# Substitutions in a minibinder against a DUF6883 domain-containing protein

The target is a DUF6883 domain-containing protein from Cytophagales.

Target sequence: MHLPNFSNAYIDLKKLSEYCLNDDHPIGKYKARLFKSALNISKEHATILKNEILRKLPTSEAALGGKDHFGIRYSVNIKIVIFEKEAKVCTAWIIKEGESFPRLTSCYIKK

Starting binder sequence: DKLYTAEEAWDMLRVFSQITAQPLNSQRDQEELIADMRRLLENQKRAGLIDTTDMFAELDRIARAYEIRLAAQ

Computed backbone of the complex, before any changes:
């Protein structure tokens, strides 16, 4: 299956720059270390990562992660190529209760 | 000592579960991540603005599963 409504997928750029790629975030710093080693990207490259994720959604397989109090969750594993480096990136999404489009909740380097 | 909403804390805990299941970070980084996630939840509990009971239970489950996998190597 594909991510539902992927053409309207929303990525808050701060989710990438201030969390996933942020070496100073209390939890996100562990993700940021892997993004730096695997793709040579840091918080300055948040727009590049966002654009690559969105570009790959139409051709990427999504997995249903389940429903909770906040909505329905999905994951999408995407092969990302940046700066001639390649890595698998898991992107985590939610379609919130009362909304119809997926929002990025997080992403991280996956084996 | 940032305070998070319940939605933010659950989002972090869910991804924390996925990261700790993978051996991509060093063992030291994995152990530090578990400790940092516990510290984050302790700060939320101390502030009293969200209910962290189920979050601690989930953290304990994830940490125990990691320890079991480590011991089985």
């Amino acid at each position: 299956m594909h991510l539902p409504n992927f053409s309207n997928a929303y990525i808050d750029l701060k989710k990438l720059s201030e969390y996933c790629l942020n070496d100073d975030h209390p939890i996100g710093k562990y993700k940021a270390r892997l993004f730096k080693s695997a793709l040579n990207i840091s918080k300055e490259h948040a727009t590049i990562l966002k654009n690559e994720i969105l570009r790959k959604l139409p051709t990427s397989e999504a997995a249903l992660g389940g429903k909770d109090h906040f909505g329905i969750r999905y994951s999408v594993n995407i092969k990302i190529v940046i700066f001639e480096k390649e890595a698998k990136v898991c992107t985590a999404w939610i379609i919130k209760e009362g909304e119809s489009f997926p929002r990025l909740t997080s992403c991280y380097i996956k084996k | 000592d940032k305070l998070y909403t319940a939605e933010e804390a659950w989002d972090m805990l869910r991804v924390f579960s996925q990261i700790t299941a993978q051996p991509l970070n060093s063992q030291r980084d994995q152990e530090e991540l578990i400790a940092d996630m516990r510290r984050l939840l302790e700060n939320q509990k101390r502030a009293g603005l969200i209910d962290t009971t189920d979050m601690f239970a989930e953290l304990d489950r994830i940490a125990r599963a990691y320890e079991i996998r480590l011991a089985a190597q």

All structures and binding outcomes described here are computed predictions, not measurements.

## Helix 2 and the preceding loop

Glu32Leu, in helix 2 of the binder, decreases predicted affinity relative to the starting design. Both side chains lie against target Tyr30, so the local contact does not explain the result. Further away, binder Gln18, Ile19 and Gln22 gain contacts, while the salt bridges from binder Glu7 to target Lys96 and from binder Asp11 to target Arg73 disappear. A shift in docking that separates these charge pairs may account for the decrease. The starting design remains the current lead.

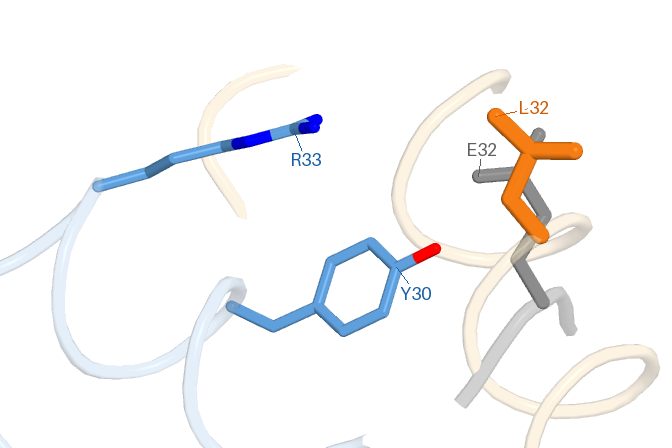
Glu32Leu near target Tyr30 and Arg33, with the old side chain in gray, the new one in orange and target residues in blue. These views use one predicted model apiece and draw its polar contacts as dashes; the discussion ignores those that don't recur across predictions.

With Asn25Asp, in the loop between helices 1 and 2, the binder is predicted to bind far more weakly. Asn25 rests against target Leu34, whereas the variant cannot be placed reliably on the target, so its contacts offer no explanation. Aspartate has nearly the same shape as asparagine, but it is charged and its side chain cannot donate a hydrogen bond. One possibility is that a charge is costly beside the nonpolar leucine. Asn25 is retained.

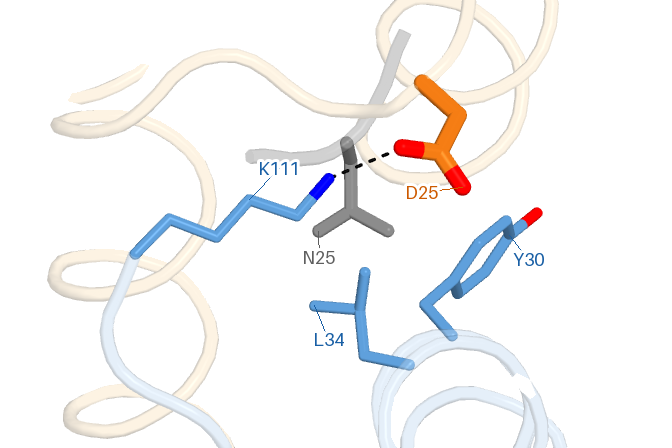
Asn25Asp with target Tyr30, Leu34 and Lys111.

## Helix 1 at target Tyr19, Lys31 and Ser106

Val15Asp, in helix 1, produces a large increase in predicted affinity. Valine makes only packing contacts, with target Lys31 and Tyr108. Aspartate stays against Lys31 and forms a salt bridge with it, lies against target Tyr19, and hydrogen bonds to both Tyr19 and target Ser106. A site lined by an amino group and hydroxyl groups offers partners that valine cannot use, and satisfying them with a short carboxylate probably underlies the gain. It comes despite lost packing between binder Asp11 and target Thr105, and between binder Gln22 and target Lys110. This variant becomes the current lead.

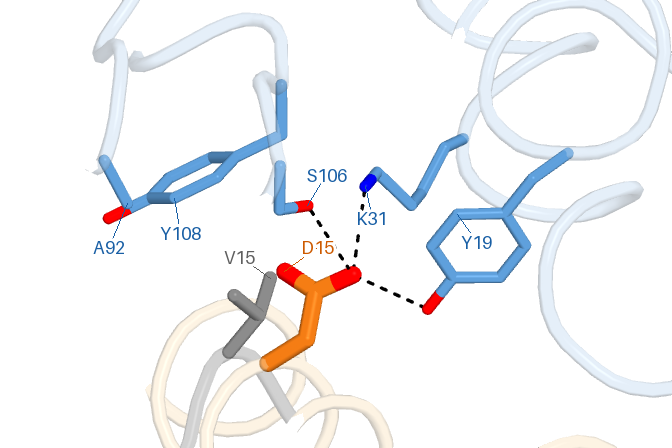
Val15Asp among target Tyr19, Lys31, Ala92, Ser106 and Tyr108.

## The surfaces around target Tyr108 and Tyr30

Gln22Asn + Leu33Ala is predicted to bind more tightly than the current lead. In the binder loop, Gln22 hydrogen bonds to the backbone of target Ile109 and Lys111, and the shorter asparagine keeps only the bond to Ile109. In helix 2, Leu33 touches target Ile27 and Tyr30, while alanine reaches only Tyr30.

Packing also changes elsewhere. Binder Trp10 meets target Phe70, binder Pro23 meets target Lys111, binder Ile19 exchanges target Tyr108 for Tyr30, and binder Leu40 leaves target Ile27. The smaller side chains may let the binder settle into a better overall fit, but their separate contributions are unknown. Both substitutions are carried forward.

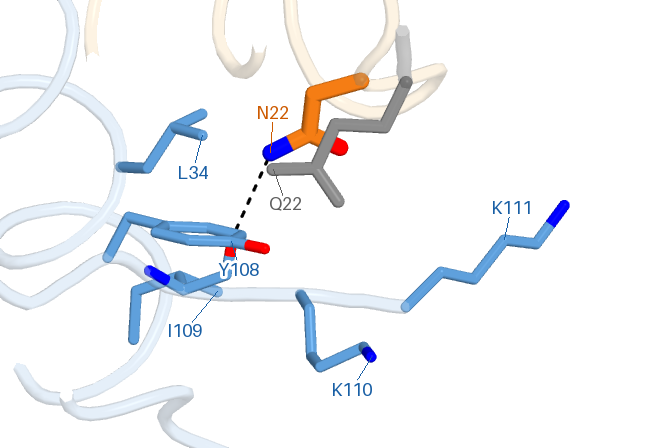
Gln22Asn with target Leu34, Tyr108, Ile109, Lys110 and Lys111.

Gln18His, in helix 1, leaves predicted affinity essentially unchanged. Histidine reproduces both the packing and the hydrogen bond that glutamine makes with target Tyr108, as is reasonable for two polar side chains of similar reach. Binder Leu24 loses its contact with target Ile109 at no evident cost. The current lead keeps Gln18.

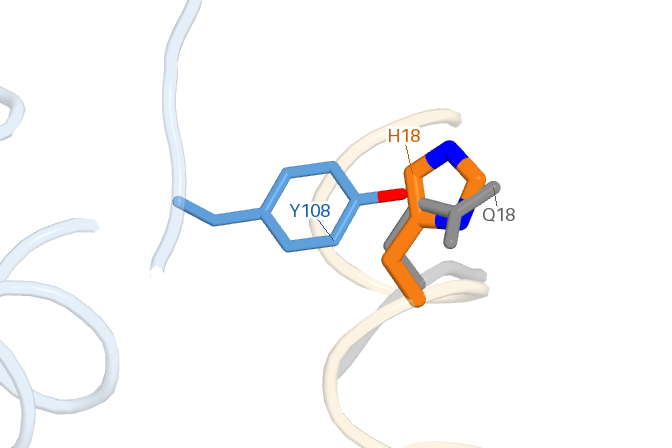
Gln18His beside target Tyr108.

The variant Gln18Asn + Asn25Thr is predicted to bind about as tightly as the current lead. Asn18 still lies against target Tyr108 but lacks the hydrogen bond. In the loop, Asn25 of the current lead contacts target Leu34 and hydrogen bonds to the backbone of target Tyr30, whereas threonine only grazes Leu34. Binder Asp11 regains target Thr105, and binder Leu24 loses target Ile109. Unless these effects offset one another, neither hydrogen bond seems essential, which suggests that the trouble with Asp25 lies in its charge more than in the loss of asparagine. Neither substitution is kept.

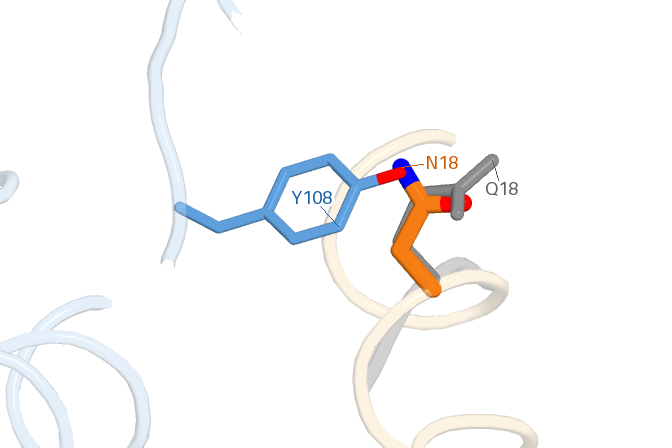
Gln18Asn beside target Tyr108.

Glu32Met makes no appreciable difference to predicted affinity. Methionine takes over glutamate's contact between helix 2 and target Tyr30, and the rest of the interface is undisturbed. The negative charge at position 32 thus appears dispensable in this lead, and a more hydrophobic side chain brings no advantage. Glu32 stays.

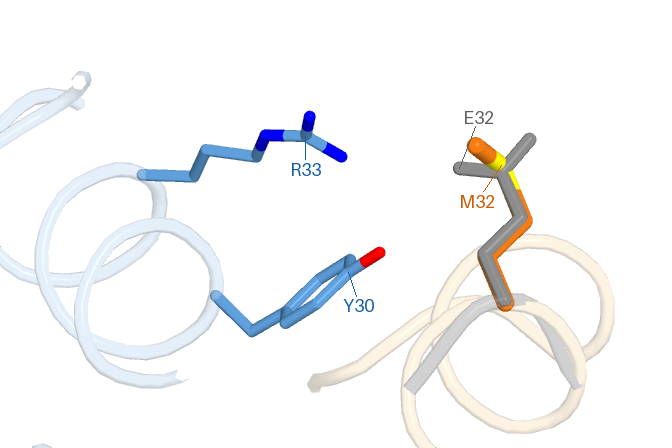
Glu32Met near target Tyr30 and Arg33.

With Asn22Trp in the binder loop, predicted affinity decreases sharply. Asparagine hydrogen bonds to the backbone of target Ile109. Tryptophan gives up that bond and spreads across target Tyr108, Lys110 and Lys111. Although binder Asp15 gains packing with target Ser106, binder Leu24 parts from Lys110, and target Tyr30 loses both its contact with binder Ile19 and its backbone hydrogen bond with binder Asn25. The bulky indole probably displaces the loop, disrupting more than its own contacts can repay. Asn22 is retained.

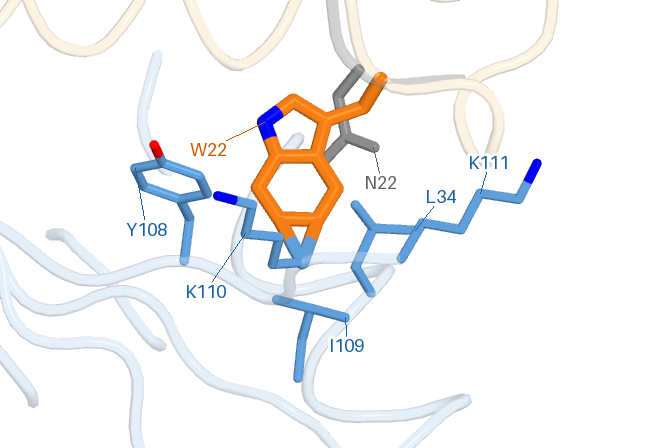
Asn22Trp with target Leu34, Tyr108, Ile109, Lys110 and Lys111.

## Helix 1 at target Lys31 and Ile27

Asp15Ala + Gln18Met is predicted to bind more weakly than the current lead. Alanine only brushes target Tyr19, Ile27 and Lys31, and it cannot form aspartate's salt bridge to Lys31 or its hydrogen bonds to Tyr19 and Ser106. Met18 remains against target Tyr108 without glutamine's hydrogen bond, and binder Met12 picks up target His25 and Ile27. Since the variant containing Asn18 also lacks the Tyr108 bond and suffers no penalty, removal of the carboxylate is the likelier cause, though neither substitution is tested alone. The current lead is unchanged.

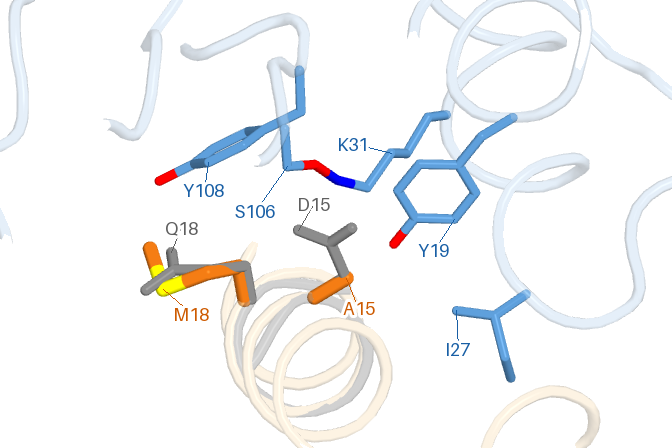
Asp15Ala + Gln18Met with target Tyr19, Ile27, Lys31, Ser106 and Tyr108.

Phe16Val, also in helix 1, increases predicted affinity. Despite its size, phenylalanine has no consistent contact with the target. Valine sits against target Ile27, and binder Met12, one helical turn away, now reaches Ile27 as well. The compact aliphatic side chain plausibly lets a small hydrophobic cluster close around the isoleucine in a way that the aromatic ring does not. This variant becomes the current lead.

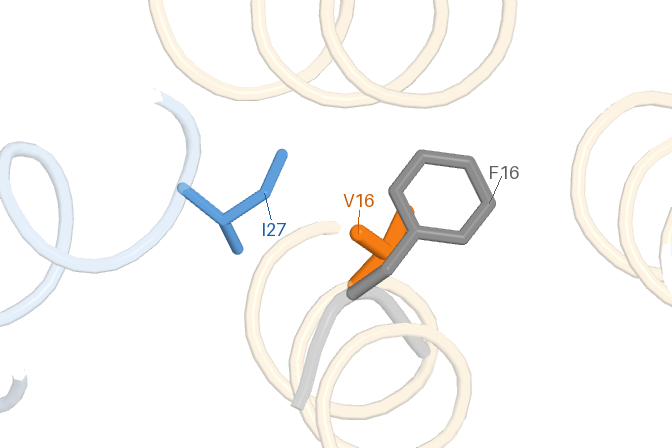
Phe16Val beside target Ile27.

## Helix 2 at target Tyr30

Predicted affinity holds steady with Glu32Gly. The glutamate side chain that lies against target Tyr30 is gone, and the binder backbone at this position hydrogen bonds to Tyr30 instead. Binder Tyr4 also gains a hydrogen bond to target His25. These bonds may balance the lost packing and glycine's generally poor fit in helices, or the side chain may simply contribute little. The substitution is not carried forward.

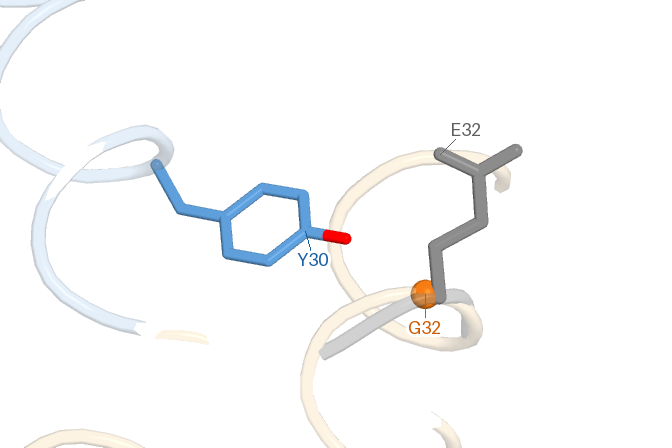
Glu32Gly beside target Tyr30.

The Glu32Trp variant is predicted to bind about as well as the current lead. Tryptophan contacts target Tyr30, as glutamate does, and its much larger surface finds no additional partner. Placing an aromatic ring next to this tyrosine apparently adds little, and Glu32 is retained.

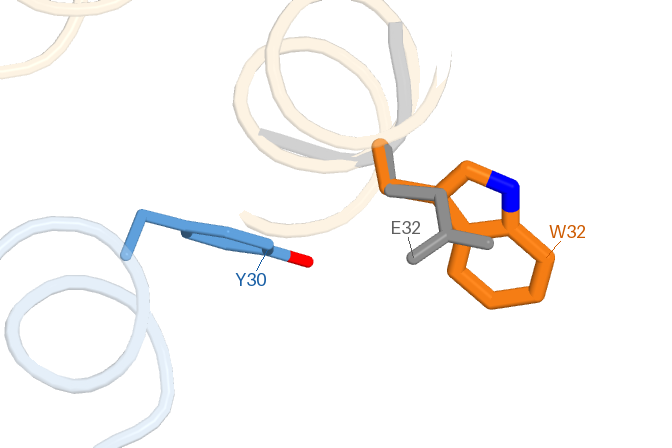
Glu32Trp beside target Tyr30.

Glu32Met, now made in the lead that carries Val16, again leaves predicted affinity about the same. Methionine preserves the contact with target Tyr30 and alters no other. Tolerance of glycine, tryptophan and methionine argues against any strict need for size or charge here. The decrease with Glu32Leu may therefore be particular to leucine or to the starting design.

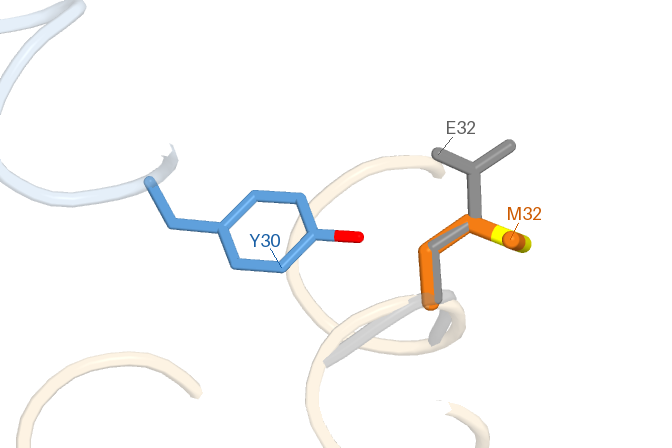
Glu32Met beside target Tyr30.

## Helix 1 at target Arg73 and the start of helix 2

Asp11Phe, in helix 1, decreases predicted affinity. Aspartate forms a salt bridge with target Arg73, while phenylalanine loses it and leans on target Thr105. Binder Ile19 also gains a contact with target Lys31. The added packing seems a poor exchange for a charge pair on this basic part of the target. The same salt bridge is absent in the Glu32Leu variant, which is consistent with that reading. The current lead keeps Asp11.

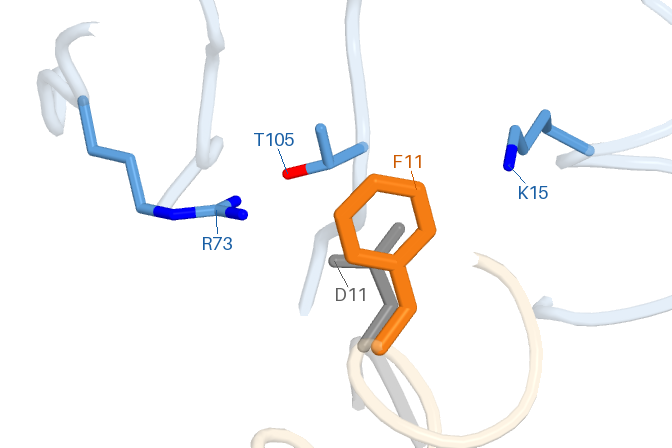
Asp11Phe with target Lys15, Arg73 and Thr105.

Gln27Glu, near the start of helix 2, has little effect on predicted affinity. Neither glutamine nor glutamate makes a lasting contact with the target. Although the binding site is rich in lysine and arginine, an extra negative charge does not appear to help without a partner in reach. The substitution is not kept.

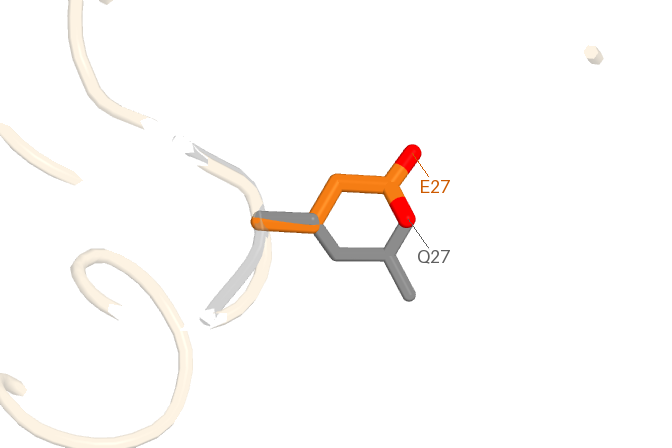
Gln27Glu in the binder, with no target residue close enough to be drawn.

## The C-terminal end of helix 1

With Gln18Val, predicted binding is comparable to that of the current lead. In this lead, Gln18 rests against target Tyr108 without a hydrogen bond, and valine supplies the same kind of contact. Binder Ile19 additionally touches target Lys31, with no evident benefit. A polar group seems unnecessary at position 18, and the current lead stands.

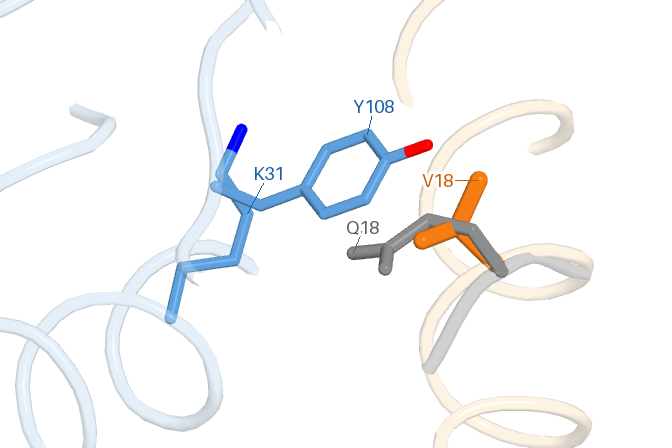
Gln18Val with target Lys31 and Tyr108.

Gln18Asp neither increases nor decreases predicted affinity appreciably. Like glutamine, aspartate lies against target Tyr108, and it forms no salt bridge with target Lys31. The contrast with Asp15, about one helical turn earlier, suggests that the value of a carboxylate depends on its exact placement among complementary groups. Gln18 is retained.

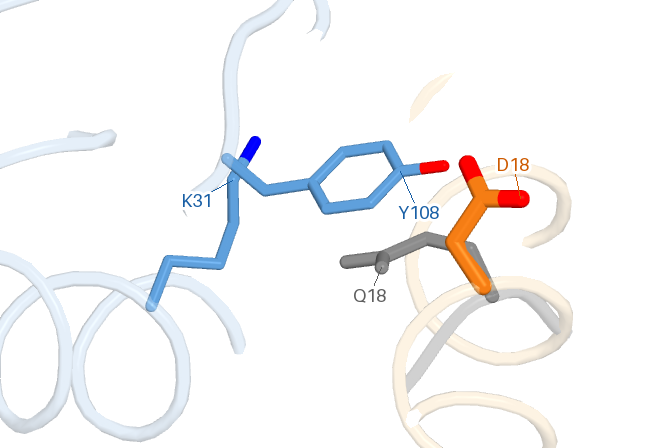
Gln18Asp with target Lys31 and Tyr108.

The Ile19Met variant has much the same predicted affinity as the current lead. Isoleucine contacts target Tyr30, and the longer, more flexible methionine extends to target Ile27 and Lys31 as well. Meanwhile, binder Asn25 loses its hydrogen bond to the Tyr30 backbone and its contact with target Leu34. The gains and losses may cancel, or both may be small. The substitution is not carried forward.

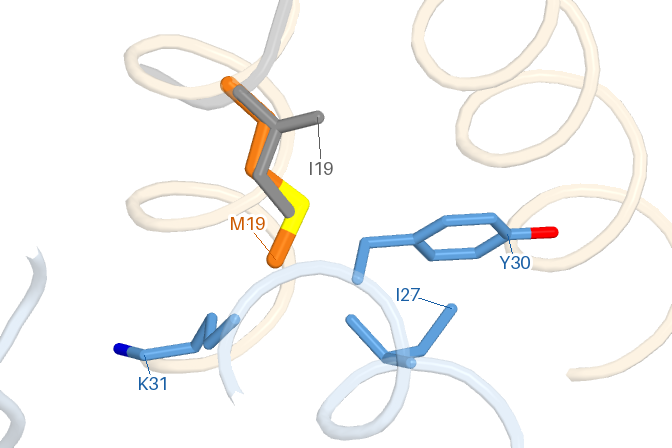
Ile19Met with target Ile27, Tyr30 and Lys31.

## The complete interface

The best design of the series carries Val15Asp + Phe16Val + Gln22Asn + Leu33Ala and is predicted to bind far more tightly than the starting design, with a confidently modelled interface.

Final binder sequence: DKLYTAEEAWDMLRDVSQITANPLNSQRDQEEAIADMRRLLENQKRAGLIDTTDMFAELDRIARAYEIRLAAQ

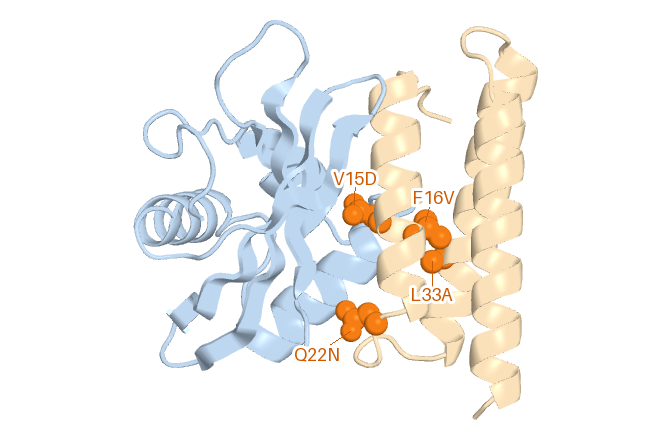
The final complex, with the target in pale blue, the binder in pale orange and side chains that differ from the start as orange spheres.

The predictions favor acidic binder side chains placed directly against the target's basic residues. The strongest case is Asp15, which pairs with target Lys31 and hydrogen bonds to target Tyr19 and Ser106, followed by Asp11 opposite target Arg73. Binder Glu7, Asp29 and Asp36 form further salt bridges with target Lys96, Arg33 and Lys29, respectively, although no variant tests those positions.

Between these charge pairs, the predictions favor compact side chains. Valine at binder position 16 joins Met12 and Met37 around target Ile27. Asparagine at position 22, bonded to the backbone of target Ile109, and alanine at position 33, against target Tyr30, are supported as a pair. Binder Trp10 on target Phe70 and binder Leu24 beside target Leu34 supply further hydrophobic packing, also untested by substitution.

Binder positions 18 and 32 accept varied side chains with no predicted gain, and Met19 and Glu27 are likewise tolerated. The predictions disfavor nonpolar residues in place of aspartate at positions 11 and 15, tryptophan at 22, aspartate at 25 and, at least in the starting design, leucine at 32. Overall, they favor well-placed charges and a close fit over added bulk.